The target was the extensin-like C-terminal domain-containing protein from Rhizobiaceae.

Target sequence: MFETAAPIDDGEGCGMSNPVIVREILPGIKLSPEATFRCETALQLARMTRETIIPAARIALADKGELKAIQQASAYVCRNRNSAATGKISEHAHGNAIDIAALEFDKGTVPMVIAAQDDGTFPAAFQRSLNAAACLYFTTVLSPGSDEAHKDHLHLDVIERKSGYRFCR

Starting binder sequence: GNSPTYTVVDKEVKDDHVELDVIIEYKDNKGETNLVEVDIEAPSDDEKDIRKAVRRKVKELLKDHNGEEIVSII

In silico complex, binder last:
Amino acid sequence: MFETAAPIDDGEGCGMSNPVIVREILPGIKLSPEATFRCETALQLARMTRETIIPAARIALADKGELKAIQQASAYVCRNRNSAATGKISEHAHGNAIDIAALEFDKGTVPMVIAAQDDGTFPAAFQRSLNAAACLYFTTVLSPGSDEAHKDHLHLDVIERKSGYRFCR
Amino acid sequence: GNSPTYTVVDKEVKDDHVELDVIIEYKDNKGETNLVEVDIEAPSDDEKDIRKAVRRKVKELLKDHNGEEIVSII
């Protein structure tokens, strides 16, 4: 259940018109810490959790028990982009993004990791599967190792592109 | 390679130019890989024009990083 909130306008292009506060992304599965973002962001995260994370973890991480929480590193942040103005404002500033750091299960926490192609373990297969499947729900996916800033988390955002292009690395 | 790569993720053709939303992958002055999503303009959607506009943007990115720490934009 998502709690609706009043529109946010924090100036400098920051804010969102239809925020929700998310304490549980699915019944019994927490978002830790809780976060505020647009309803669309919450919906896609909930769908990915139900349709991909849980079934894949039951196969590849069976020894961990059931998923209890998604540990997020960043959600809505009205942060100052450097003054160079060389890129677009962060989708985190629009409530369109979430960074996942780890998944908490009954029997342990599984961090987001760089999963080398030649890593033949089940946890690596889980990570590669999650990286790929996230692209079904989010229009930008930057998986662990995609660039220097994304070594230990999975960046997901719902930016709208007129072309319909989905950028997933 | 050493050359930046780019992906055009959105395009709007105007009367006398094109507006492009591009994700650029480049190596900074420390040799670290960076991804940035930017808006650029080019005189046309010809590949040579787009590549030239991307190269100009990369030069700006590299100048901005002299003496300052890089912060992820995505």

All the structures here, and every gain, loss or neutral effect on binding, were computed rather than measured.

The first swap was E32H, and its predicted consequence for complex formation was a gain. On the binder's third strand, E32 had rested against the target's E148, placing two negative charges together. Histidine kept the contact without the charge, which probably relieved a repulsion. Although the binder's E37 lost a backbone hydrogen bond to target K88, this variant became the baseline.

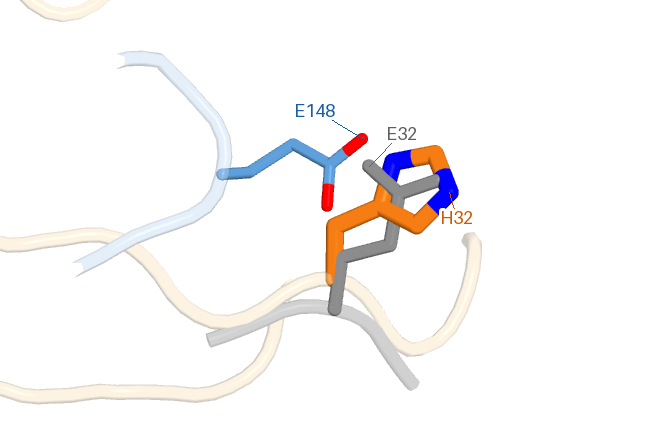
E32H beside target E148, with the old side chain in gray, the new one in orange and the target in blue. Only one of the repeated predictions is pictured each time, with dashes for its possible hydrogen bonds; the discussion ignores those that don't recur across predictions.

All told, the L35V variant was predicted to bind about as well as the baseline. Leucine, also on the third strand, had touched target S146 and D147, with a backbone hydrogen bond to D147. Valine lost that bond and S146 but met L142, so a smaller hydrophobic residue apparently made an even trade. Leucine stayed.

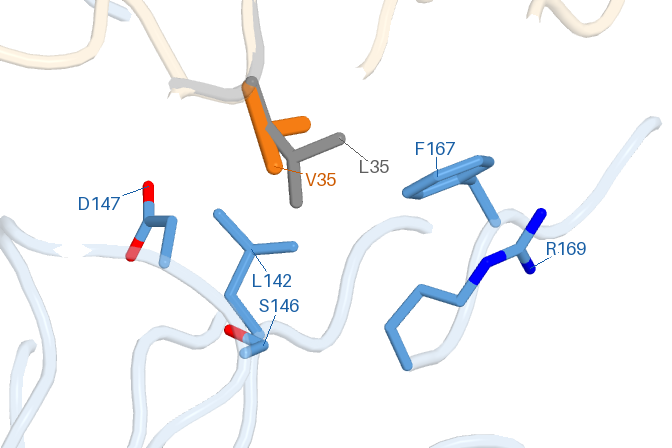
L35V with target L142, S146, D147, F167 and R169.

Carrying T33S, the binder was essentially unchanged in modelled binding. Both residues made the same backbone-to-backbone hydrogen bond from the third strand to target E148, an interaction that does not need threonine's methyl group. The swap was not kept.

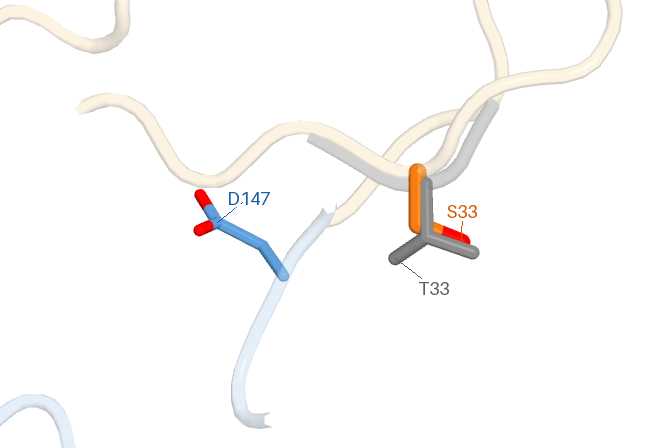
T33S near target D147.

I74W, at the binder's C-terminal tip, made it bind better in the prediction. Isoleucine had touched only target L142. Tryptophan lay against T140, L142, H150 and H155, while its backbone formed hydrogen bonds to target S90 and E91. The broad ring likely covered more of this surface, where histidines offer flat faces to pack against. W74 joined the baseline.

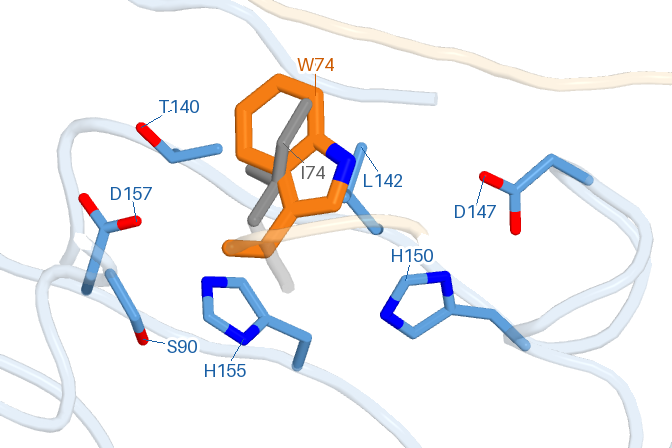
I74W among target S90, T140, L142, D147, H150, H155 and D157.

According to the prediction, L35Q together with L61I made the binder worse at holding the target. In the baseline, L35 now reached target F167 as well as S146 and D147, whereas glutamine touched and hydrogen-bonded to D147 alone. On the binder's helix, either residue at 61 merely grazed target A85 and T86. Elsewhere, binder D21 lost its salt bridge to target K88. A polar amide may be a poor substitute for leucine beside a phenylalanine, but the effects of the two swaps could not be separated. Both were dropped.

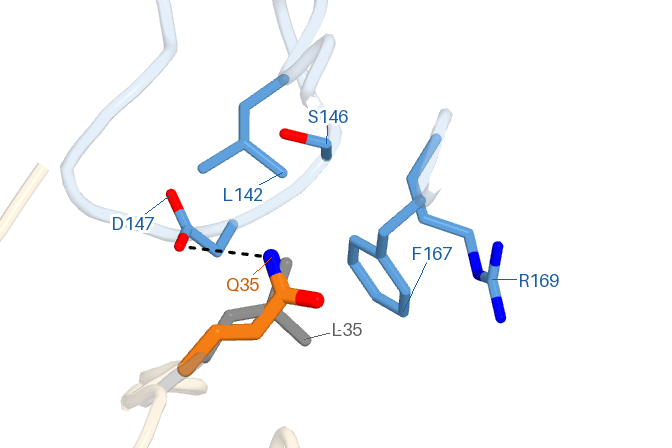
L35Q with target L142, S146, D147, F167 and R169.

The binder with D64Q roughly matched the baseline in computed binding. Neither aspartate nor glutamine at this helix position kept a steady contact with the target, so removing the charge presumably mattered little. D64 remained.

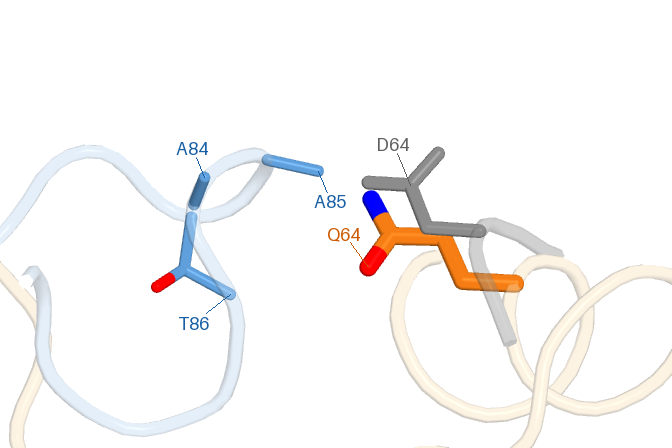
D64Q near target A84, A85 and T86.

Next came I70V with I73N, both in the binder's C-terminal loop, and the predicted result was a gain. Position 70 made no lasting target contact either way. I73 had rested on target S90, while asparagine lay against R81, which also gained contact with binder W74 and a salt bridge to binder E37. A small polar side chain may suit this polar target loop better than isoleucine, though neither swap was tested alone. Both were carried forward.

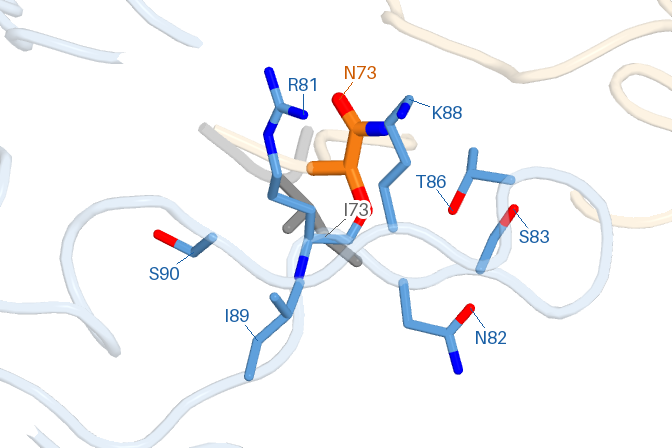
I73N with target R81, N82, S83, T86, K88, I89 and S90.

D64Q was tried again on this new baseline, and all told the variant was expected to bind much the same. This time aspartate had been hydrogen-bonded to the backbone of target A85, while glutamine only brushed A84. That bond seemed dispensable, and the baseline stood.

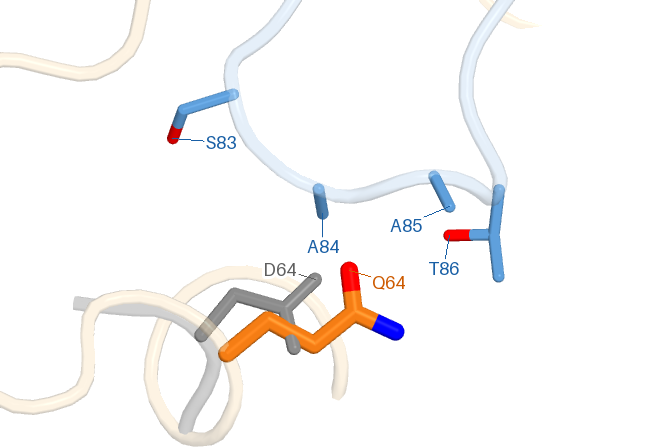
D64Q beside target S83, A84, A85 and T86.

Carrying both D64Q and W74I, the binder was about unchanged in predicted binding. Glutamine again gave up the bond to target A85. Isoleucine kept target L142 and H155 but lost packing with R81, T140 and H150, and its backbone bonded to H150 instead of S90. Given tryptophan's earlier benefit, a loss might have been expected. New contacts, from binder L35 to target L142 and from binder N73 to the backbone of target K88, may have compensated. Neither swap was adopted.

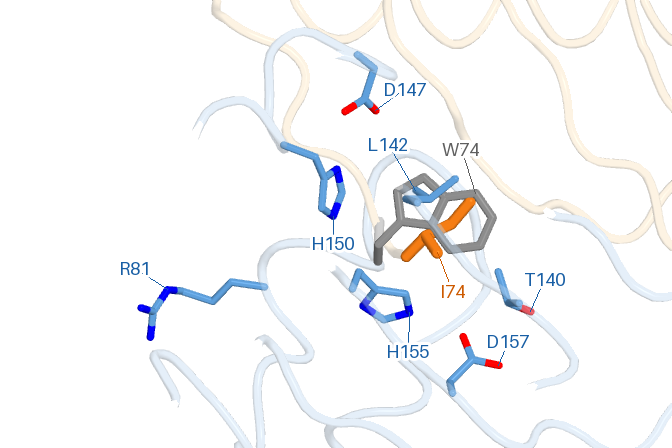
W74I with target R81, T140, L142, D147, H150, H155 and D157.

N73I combined with W74V made the binder's modelled binding far worse. I73 touched target T86 rather than R81. Valine retained only L142 and H155 from tryptophan's patch and lost the backbone bond to S90, while binder E37 also let go of R81. The previous variant had tolerated similar losses with N73 and I74 in place, so removing the asparagine, shrinking 74 further, or both may have been decisive. The pair was discarded.

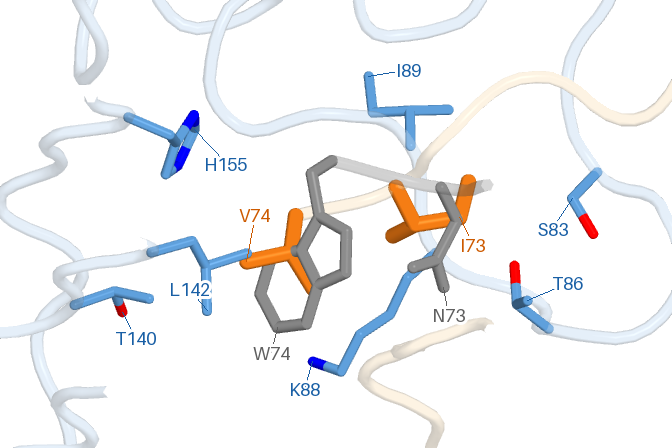
N73I and W74V with target S83, T86, K88, I89, T140, L142 and H155.

According to the prediction, L61N left the binder worse at holding the target. Leucine, on the helix, now sat against target A85, whereas asparagine just skimmed T86. Binder D10 also lost a hydrogen bond to target S163, and binder E37 its salt bridge to R81. Leucine probably gave the alanine a better nonpolar partner and may have steadied the binder's own fold, so it was retained.

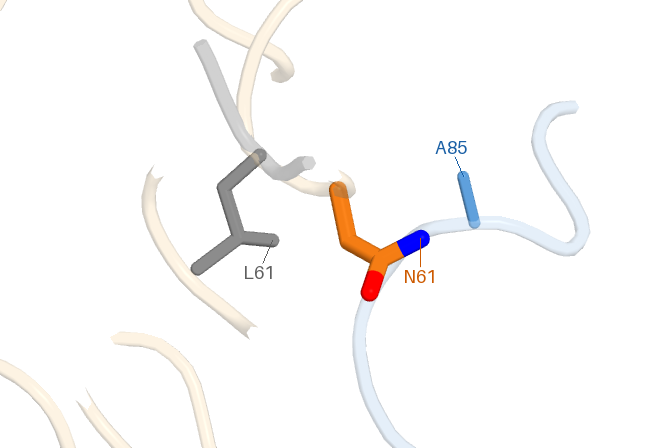
L61N near target A85, with the old binder laid onto the new pose.

The binder with R51Y and H65Q was predicted to outbind the baseline. Neither helix position touched the target consistently, before or after, and the only change was that binder E37 stopped packing against target R81. The contacts did not explain the gain, and neither swap could be credited alone. Both entered the baseline.

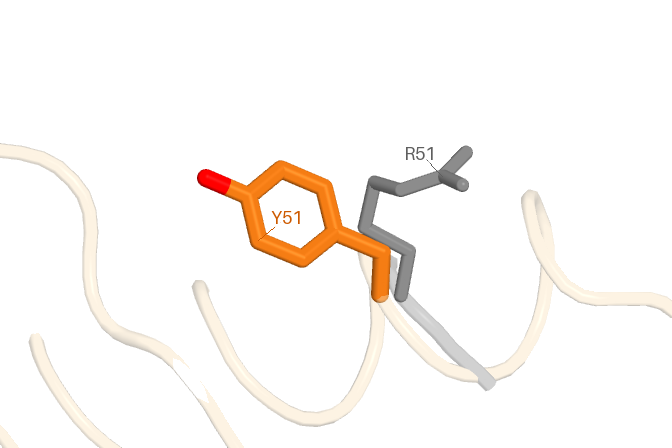
R51Y, with no target residue close enough to be drawn.

For I23T, on the binder's second strand, the computed consequence was a large loss. Threonine still touched target F167, as isoleucine had, but offered the ring less hydrocarbon and a hydroxyl group that is costly to bury. Binder T7 also lost contact with F167, and binder D10 with target R161. The swap probably weakened a hydrophobic cluster around the phenylalanine, and I23 stayed.

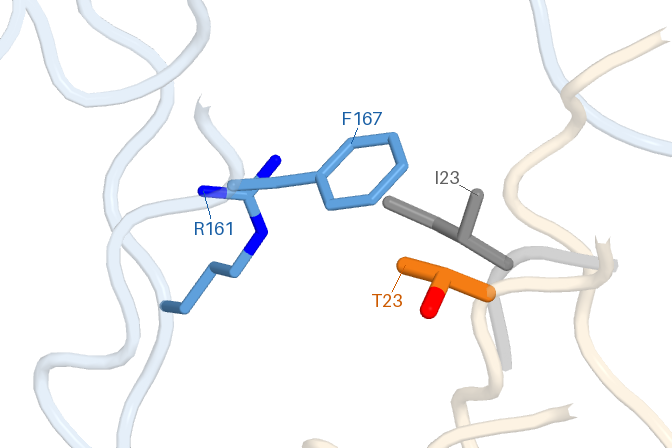
I23T with target R161 and F167.

All told, the variant with V9I and N34H was predicted to bind more weakly. On the first strand, V9 had fitted against target R161 and Y165, with a backbone hydrogen bond to S163. Isoleucine kept the bond and Y165 but lost R161. Nearby, binder T7 lost target F167, and binder D10 lost both R161 and its bond to the backbone of K162. Either residue at 34, on the third strand, scarcely reached target D147 and E148. The extra bulk at 9 may have nudged the first strand out of place, although N34H could have contributed. Neither was kept.

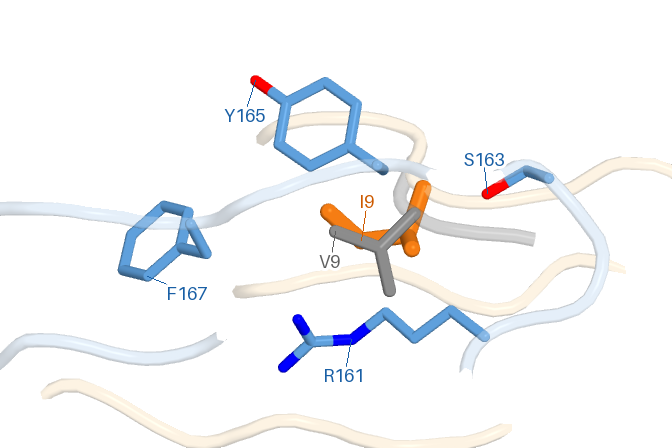
V9I with target R161, S163, Y165 and F167.

Carrying K57N, the binder was severely impaired in predicted binding. Lysine had reached from the helix to hydrogen-bond with the backbone of target A85, while asparagine made no stable target contact, probably because it was too short. Binder E25 also lost its salt bridge to target R169, and binder D10 and L35 lost contacts with target S163 and S146, respectively, suggesting a wider shift. K57 was retained.

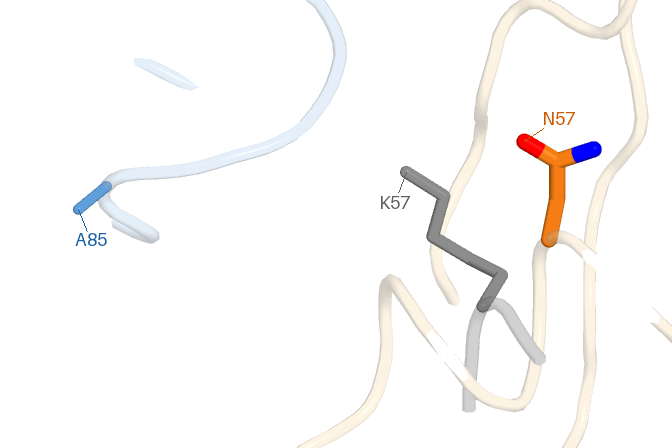
K57N near target A85.

The best design overall carried E32H, R51Y, H65Q, I70V, I73N and I74W. It was predicted to bind far better than the starting binder, with a confidently modelled interface.

Final binder sequence: GNSPTYTVVDKEVKDDHVELDVIIEYKDNKGHTNLVEVDIEAPSDDEKDIYKAVRRKVKELLKDQNGEEVVSNW

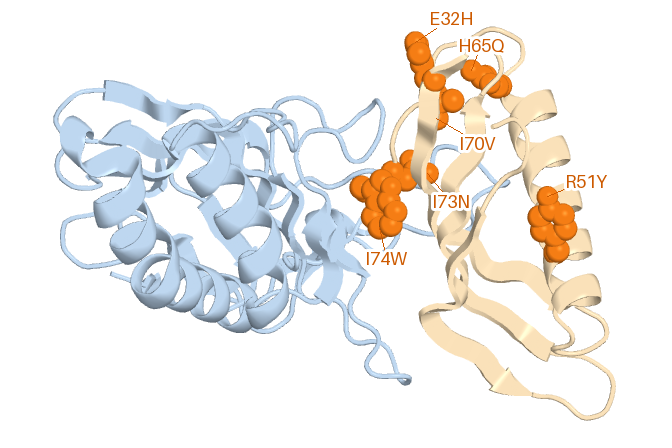
The final complex, with the target in pale blue, the binder in pale orange and the side chains that differ from the start as orange spheres.

The predictions favored a binder that covered the target's F167 and Y165 with well-fitted side chains: T7, V9, I23 and L35. Isoleucine at 23 was strongly preferred to threonine, while 35 accepted valine. Around this patch, binder D10 hydrogen-bonded to target K162 and S163, and acidic residues met the target's positive charges, with binder D21 and D39 pairing with K88, E25 with R169, and E37 with R161. Beside target E148, the models preferred histidine to glutamate at 32, while 33 contributed through its backbone.

At target A85, they favored a long hydrogen-bond donor at binder position 57 and leucine at 61, with 64 tolerating change. At the binder's tip, the preferred pairing was a polar N73, finally bonded to target T86, and an aromatic W74 over target T140, L142 and H150, although isoleucine at 74 held up in a variant that kept N73.

The predictions argued against a negative charge at 32 and against short polar replacements at 23, 57 or 61. Less certainly, because these swaps came in pairs, they disfavored glutamine at 35, extra bulk at 9, and isoleucine at 73 combined with valine at 74.